# Substitutions in a nanobody designed against an Adlercreutzia ATP-binding domain-containing protein

This site asks a binder to cover greasy and charged side chains at the same time. The target, an ATP-binding domain-containing protein from Adlercreutzia, presents helices on which aromatic and aliphatic residues lie among arginines, bordered by loops carrying both acids and bases. Burying the nonpolar surface risks leaving nearby charges without water or a partner. All structures and effects described here came from computation, and none was measured in the laboratory.

Target sequence: PVGGLVAVERHGDEPRFVRCRDTAGVLAAVDAAVERWRAAGRRTLGIIAKSDFLAARYAELIGRVHEVALITDETDTYPGGIVVTSVRLAKGLEFDEAVLLDADGHQYATEADRHLLYVAVTRAMHGLTILYRDEPSPFLR

Starting nanobody (VHH) sequence: QVQLVESGGGLVQAGGSLRLSCAASGSVNVNTDAGWYRQAPGKQRELVAAIDNGDYTIYADSVKGRFTLSRDNAKNTVYLQMNSLKPEDTAVYYCNVDDGGVYWGQGTQVTVSS

In silico complex, binder last:
């Protein structure tokens, strides 16, 4: 089938697409997602970055306001609550809610990146928020 | 063997500008993941700005709109342009590069007087 990964591969609520012009905007959107997650009484929220590098940096910034756990190669116990991870390390995990960071076309441009997006968008059981700065990746349509 | 060397720090009045440089040598390549951290006396080291290998940048809220990270692959150098400096920006600034191995510079002092 032809079409966006989100439209074809999702079960559950429609994804929320949020435009974030800069890092401050991304952090504000994460704050909003945390508030929705908490209000819904969910157990887990996954905040997913494309790479291990970006996940670590976002975990540091988000961690200034929220209690978060960063998933690394050395993680052997996956906590509840707010988790920050890369797409690579999110494989095999499921979250009640998820936020996909930086889902722009220039970030997810190759066929390998299409597969990464498929992994990322299938991590959320109930709700998915997709953040982008300029234009969402065409693979999400 | 010093692989990352920061420079450009100094004493500047509030409202002023400085440009920090982080020159990489040997096999360390700045066309990878790089960033700037800072540490004020008695505080933990904190992220200021980072850039990934695709030129995607992120910035701490405290420096939004005032600092700009860039790099010059031909000179194997990462820069931090710091404008509208405030006394709370006073810190030792460290360059960080992750090219498969994690490298840190020794730091450059920035002091902003009121």
């Amino acid at each position: 089938p032809v079409g966006g990964l989100v439209a074809v591969e999702r079960h559950g609520d429609e994804p929320r697409f949020v435009r974030c012009r800069d890092t401050a905007g991304v952090l504000a959107a994460v704050d909003a997602a945390v508030e929705r997650w908490r209000a819904a009484g969910r157990r887990t929220l996954g905040i997913i970055a494309k790479s291990d590098f970006l996940a670590a940096r976002y975990a540091e910034l988000i961690g200034r306001v929220h209690e978060v756990a960063l998933i690394t190669d050395e993680t052997d116990t996956y906590p509840g609550g707010i988790v920050v991870t890369s797409v690579r390390l999110a494989k095999g995990l499921e979250f009640d809610e998820a936020v996909l960071l930086d889902a722009d076309g220039h970030q997810y441009a190759t066929e390998a990146d299409r597969h990464l997006l498929y992994v990322a968008v299938t991590r959320a059981m109930h709700g998915l928020t997709i953040l982008y700065r300029d234009e969402p990746s065409p693979f999400l349509r | 063997q010093v692989q990352l060397v920061e420079s450009g720090g100094g004493l500047v009045q509030a409202g002023g500008s400085l440009r920090l440089s982080c020159a990489a040598s040997g096999s360390v390549n700045v066309n990878t993941d790089a960033g700037w951290y800072r540490q004020a006396p008695g505080k933990q080291r904190e992220l200021v700005a980072a850039i990934d290998n695709g030129d995607y940048t992120i910035y701490a809220d405290s420096v939004k709109g005032r600092f700009t990270l860039s790099r010059d692959n031909a000179k194997n150098t990462v820069y931090l342009q710091m404008n509208s400096l405030k006394p709370e920006d006073t810190a030792v600034y460290y360059c960080n590069v992750d090219d498969g191995g994690v490298y840190w510079g020794q730091g450059t002092q920035v002091t902003v007087s009121s």

Residues are numbered sequentially along each chain, without an antibody numbering scheme. In the starting model, the nanobody's CDR2 met target F53, L54, R57, Y58 and the loop residues D102, Q107 and R133, while its framework reached target E60, L61 and R64. Every substitution was in the nanobody, and each step was built on and compared with the incumbent, the best design up to that point.

## 1. T32P/D55G/Y56S/G101R

Y56, in CDR2, lay against target D102, Q107 and R133 and hydrogen-bonded to D102 and R133. T32 (CDR1), D55 (CDR2) and G101 (CDR3) had no steady contacts. Predicted binding was greatly reduced, and the variant could not be placed reliably on the target. Serine keeps a hydroxyl but lacks tyrosine's reach and broad ring, a plausible cause that could not be separated from the other substitutions.

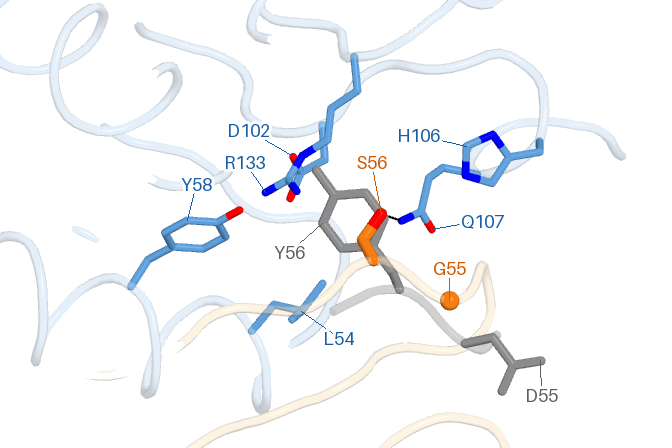
Y56S and D55G near target D102, Q107 and R133, with old side chains in gray, new ones in orange and target residues in blue. Here and below, any dashes link polar atoms that lie close in one sampled model; a bond that most other predictions lack is treated as absent in the text.

## 2. Y56S/T57I/V102E

Y56 was again taken from its place among the target's loops. Its CDR2 neighbor T57 had a backbone hydrogen bond to target R133, and the binder's V102, in CDR3, had no lasting contact. Predicted binding fell sharply, with no dependable pose. Isoleucine can still make backbone hydrogen bonds, so suspicion fell more on the shortened residue 56.

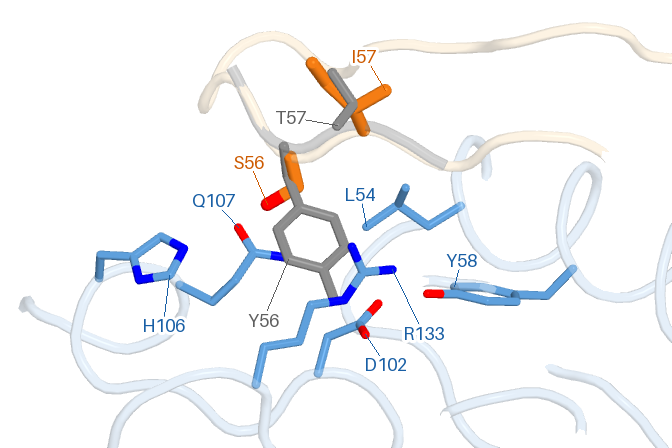
Y56S and T57I overlaid on the incumbent's pose, near target D102 and R133.

## 3. Y56S/G101R/V102D

Of the replaced residues, only Y56 had held the target, at D102, Q107 and R133; both CDR3 positions lay off the interface. The result was a large reduction in predicted binding and an uncertain complex. This strengthened the case against serine at 56, although new charges in CDR3 might also have mattered.

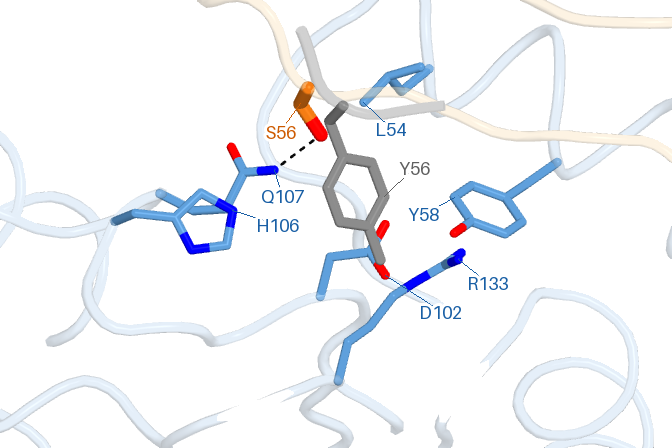
Y56S beside target L54, D102, Q107 and R133.

## 4. D55G/Y56S/T57I/G100N

Y56 and T57 had both hydrogen-bonded to target R133, whereas D55 and the CDR3 residue G100 had no stable partner. Predicted binding was again much reduced, and no convincing arrangement emerged. Y56S was the common feature of every variant so far, which suggested that this spot needed a longer side chain.

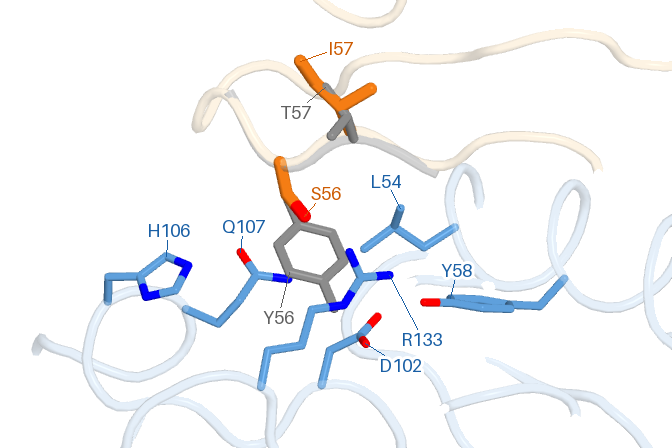
Y56S and T57I overlaid on the incumbent's pose, near target Y58, Q107 and R133.

## 5. A34P/Y56R/I58L/Y59R

A34, in CDR1, grazed target F53. In CDR2, Y56 met the target's loops, I58 rested on target R57 and Y58, and Y59 made a backbone hydrogen bond to target T23. Predicted binding dropped steeply, leaving the pose unresolved. Proline may have distorted the strand at 34, but the CDR2 substitutions were equally possible causes.

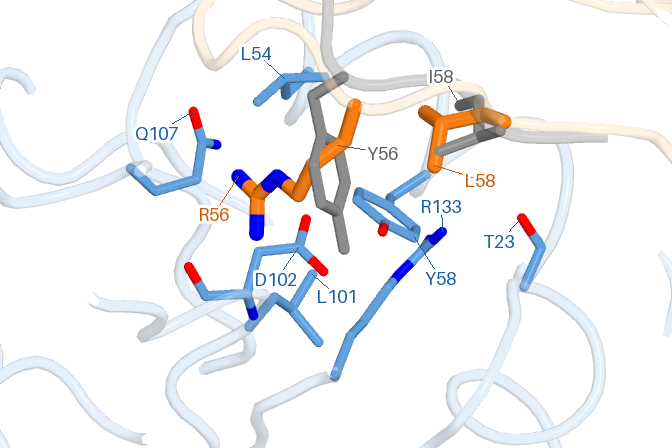
Y56R and I58L overlaid on the incumbent's pose, near target T23, Y58, D102 and R133.

## 6. Y56R

This step replaced only the tyrosine that hydrogen-bonded to target D102 and R133. Predicted binding was greatly reduced, and the model gave no trustworthy placement. Arginine could in principle pair with target D102, but it also brings positive charge toward R133. In this background it evidently did not make up for the tyrosine.

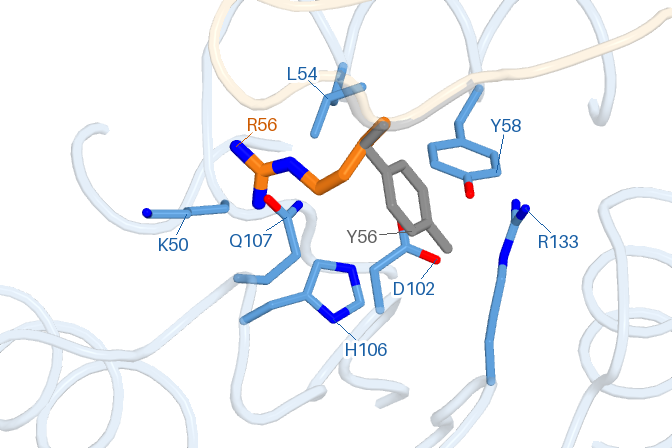
Y56R overlaid on the incumbent's pose, among target D102, H106, Q107 and R133.

## 7. A34G

A34 made only marginal contact with target F53. Removing its methyl group greatly improved predicted binding, and the variant became the incumbent. G34 still only grazed F53, and a hydrogen bond from binder N96 to target R57 was lost, so the contacts did not explain the gain. Extra room or backbone freedom may have let neighboring residues settle better.

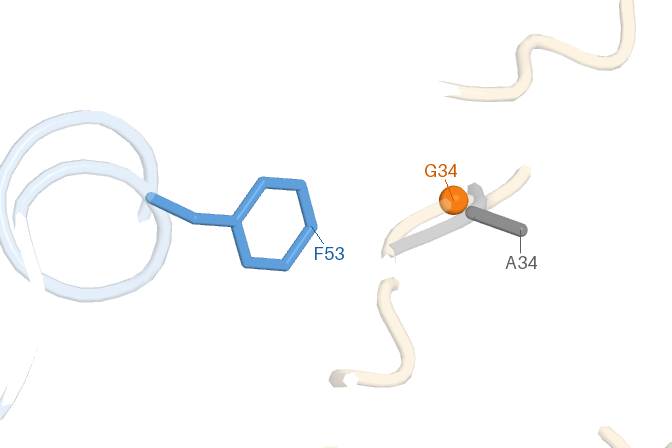
A34G next to target F53.

## 8. D52G/Y56K/I58N

All of these CDR2 positions were engaged: D52 with target F53 and L54, Y56 with the loops, and I58 with target R57 and Y58. A large loss of predicted binding followed, with no reliable pose. Glycine removed a side chain and asparagine put a polar amide on a largely nonpolar patch, so the lysine could not be judged on its own.

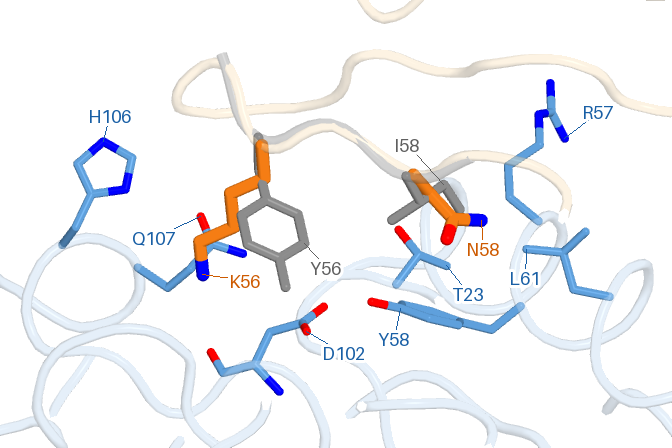
Y56K and I58N overlaid on the incumbent's pose, near target R57, Y58 and D102.

## 9. D52Q/Y56N/I58V

The same positions were changed, with D52 and I58 again starting against the target's F53 helix and Y56 against its loops. Predicted binding was much reduced and the placement was doubtful. Shortening both 56 and 58 probably left surface uncovered, and the longer glutamine may have fitted poorly beside target F53.

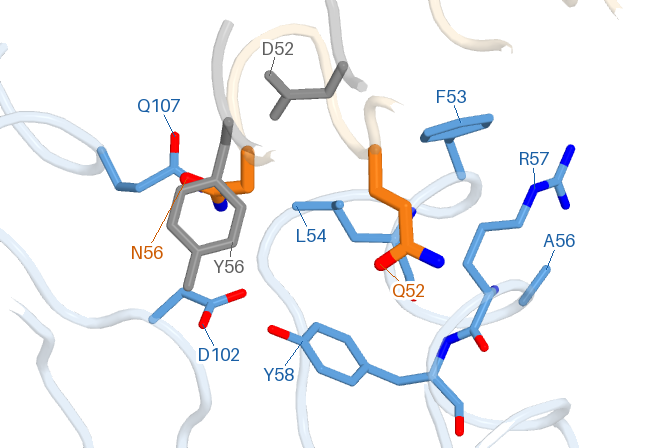
Y56N and D52Q overlaid on the incumbent's pose, near target F53, L54 and D102.

## 10. D33E/N53S/Y56R

D33, in CDR1, leaned on target F53. In CDR2, N53 had no steady contact and Y56 hydrogen-bonded to target D102 and R133. Predicted binding was improved, and these substitutions joined A34G in the incumbent.

R56 formed salt bridges with target D102 and D104 and lay along L54, Q107 and R133, despite sharing the charge of the last. E33 stayed on target F53, and S53 remained unengaged. Binder I58 gained contact with target L61, while T57 lost its backbone hydrogen bond. The salt bridges were a likely benefit, yet Y56R alone had greatly reduced predicted binding in step 6. Its value therefore seemed to depend on G34, the accompanying substitutions, or both.

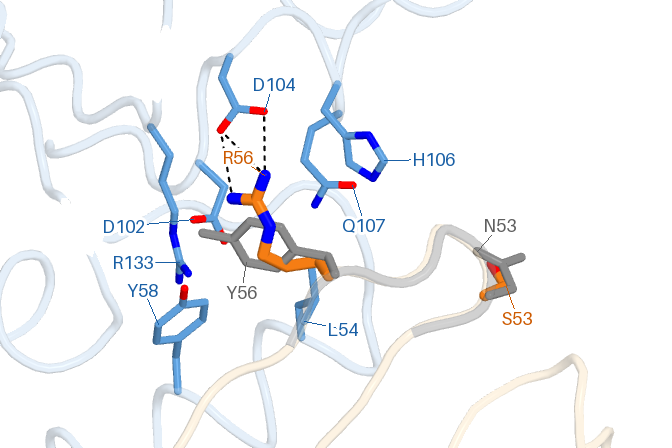
Y56R and N53S near target L54, D102, D104 and R133.

## 11. E33D/G34A/D55G/R56S

E33 rested on target F53 and G34 brushed it, D55 had no steady partner, and R56 paired with target D102 and D104. Predicted binding fell far below the incumbent's, without a credible pose. The variant both undid the favorable A34G and gave up the salt bridges, and either could have been responsible.

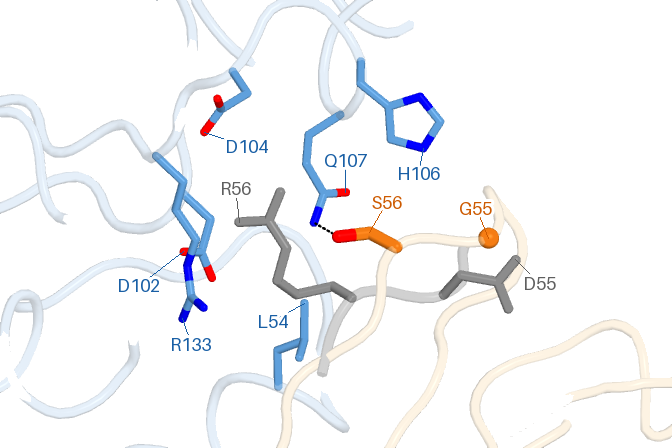
R56S and D55G near target D102, D104 and R133.

## 12. G34Y/I51M/G54T/R56Y

G34 and the CDR2 residue I51 made slight contact with target F53. G54, also in CDR2, had no steady contact, and R56 engaged the acidic loop. Predicted binding was greatly reduced, and the complex was poorly defined. Tyrosine at 56 had served in earlier incumbents, so crowding at 34, where even alanine was less favorable than glycine, seemed the likelier cause.

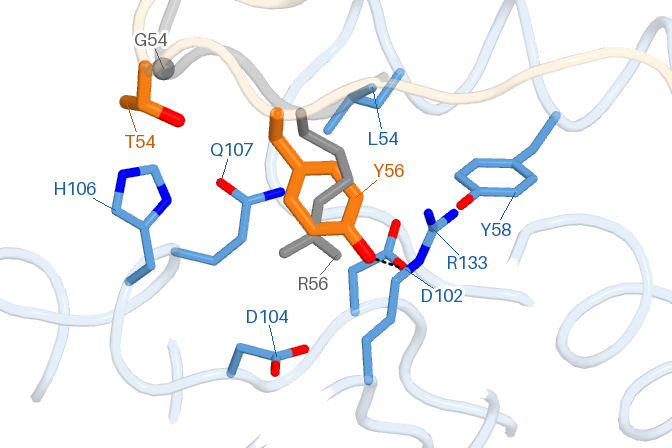
R56Y and G54T near target D102, D104 and H106.

## 13. I51P/D55E/I58E

I51 skimmed target F53 and D55 was unengaged, while I58 now nestled among target T23, R57, Y58 and L61. The computed effect was a large reduction in binding, with no secure placement. Burying a carboxylate in place of isoleucine was probably costly even near target R57, and proline may have disrupted the strand leading into CDR2.

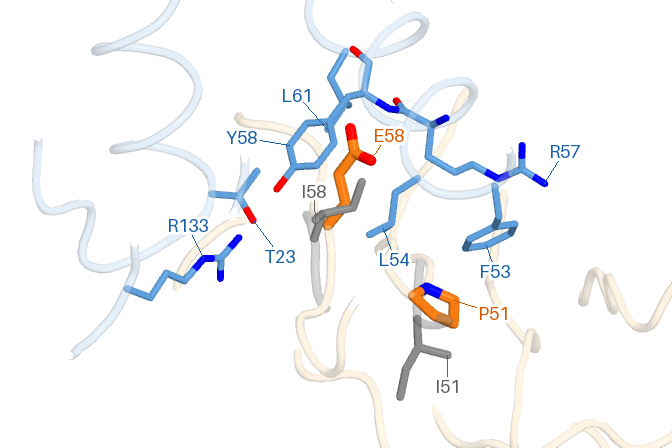
I58E and I51P overlaid on the incumbent's pose, near target F53, R57, Y58 and L61.

## 14. N31D/E33D/G54D/V102D

E33 lay against target F53, whereas the binder's N31 (CDR1), G54 and V102 had no lasting contacts. The combination improved predicted binding and was carried forward as the incumbent.

D54 formed a salt bridge with target K50 and a backbone hydrogen bond to target H106. D33 kept the contact with F53, and binder D31 and D102 stayed off the interface. The new pairing at 54 was the most visible explanation, although no variant isolated it. R56 also kept its salt bridges, showing that they did not require E33 in this background.

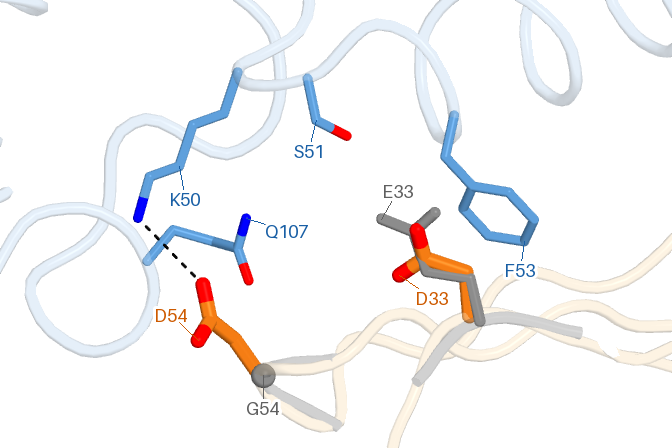
G54D and E33D near target K50, S51 and F53.

## 15. G34A/D54G/R56S/G101Y

G34 lightly touched target F53, D54 paired with target K50, R56 paired with target D102 and D104, and G101 had no steady contact. Predicted binding was sharply reduced, and no pose could be trusted. Removing both charge pairings while restoring the methyl at 34 offered several likely causes and revealed little about Y101.

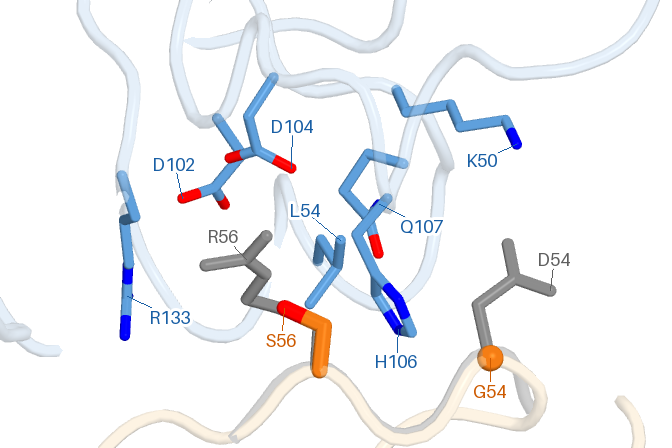
R56S and D54G overlaid on the incumbent's pose, near target K50, D102 and D104.

## 16. I58A

I58 occupied the patch formed by target T23, R57, Y58 and L61. Trimming it to alanine greatly reduced predicted binding and left the placement uncertain. As a lone substitution, this tied the loss to position 58, probably because a methyl group could not fill the space.

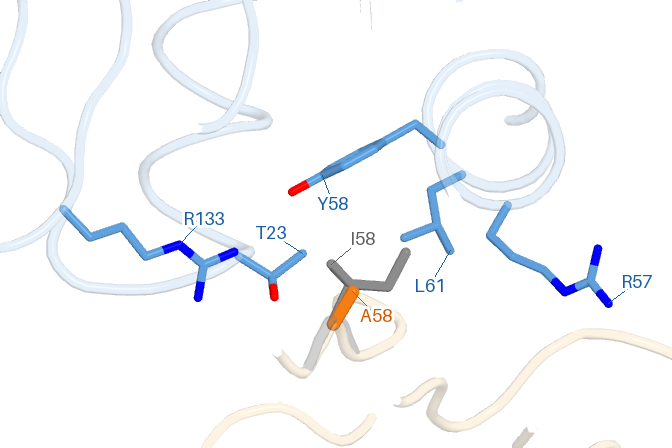
I58A overlaid on the incumbent's pose, among target T23, R57, Y58 and L61.

## 17. I58F

The same isoleucine, seated against target T23, R57, Y58 and L61, was exchanged for a larger aromatic residue. Predicted binding was much reduced, again without a dependable pose. Taken with I58A, this implied that the patch selected for size and shape as well as nonpolar character.

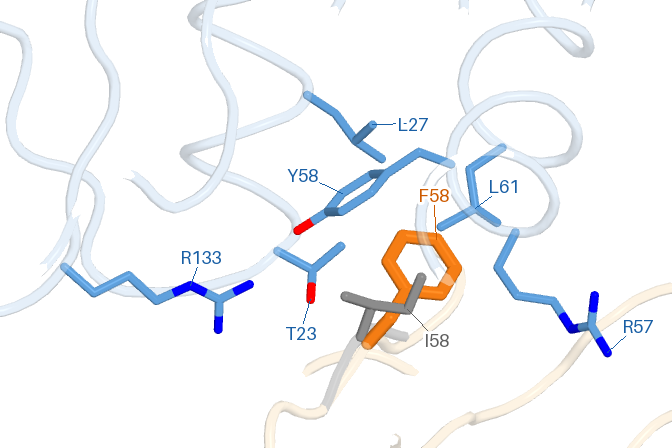
I58F overlaid on the incumbent's pose, among target T23, L27, Y58 and L61.

## 18. T57D

T57 had only glancing contact with target T23 and R133. Predicted binding was essentially unchanged, and the incumbent was retained. D57 touched the same residues just as lightly and formed no salt bridge with R133, suggesting that a nearby opposite charge is of little use without suitable geometry.

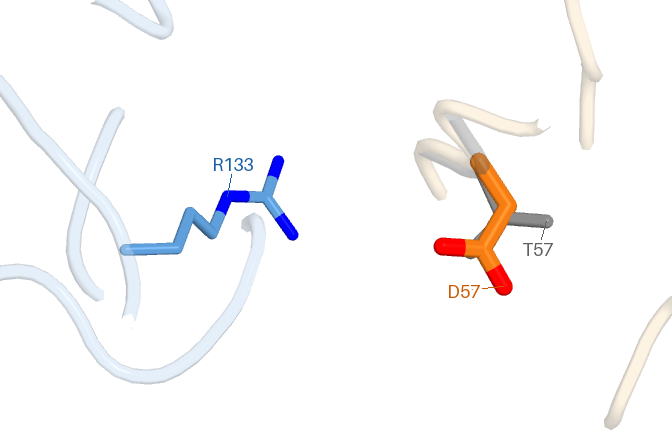
T57D beside target R133.

## The final design and what the target favored

The best design came from step 14 and differed from the start by N31D/A34G/N53S/G54D/Y56R/V102D. Its predicted binding was greatly improved over the start, and its interface was modelled with confidence.

Final sequence: QVQLVESGGGLVQAGGSLRLSCAASGSVNVDTDGGWYRQAPGKQRELVAAIDSDDRTIYADSVKGRFTLSRDNAKNTVYLQMNSLKPEDTAVYYCNVDDGGDYWGQGTQVTVSS

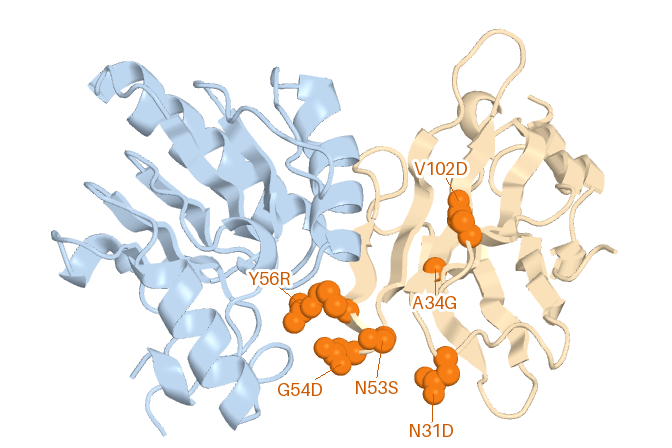
The final complex, with the target in pale blue, the binder in pale orange and side chains that differ from the start as orange spheres.

The predictions favored a close fit to the target's helices, flanked by complementary charges. Binder position 58 preferred isoleucine against target T23, R57, Y58 and L61, and position 34 preferred glycine beside target F53. Both preferences rested on single substitutions. Evidence from combinations supported aspartate at 54, facing target K50, and a long side chain at 56, either tyrosine or, in a suitable background, arginine reaching target D102 and D104.

Binder D33, A50 and D52 covered target F53, and Y59 kept its backbone hydrogen bond to target T23. Binder Y37 and N96 hydrogen-bonded to target R57, L47 lay on R57 and L61, and E46 paired with target R64. None of these was tested alone.

The predictions argued against shrinking or enlarging residue 58 and against adding bulk at 34. Less directly, they disfavored polar residues at 58, short ones at 56, and proline at 34 or 51.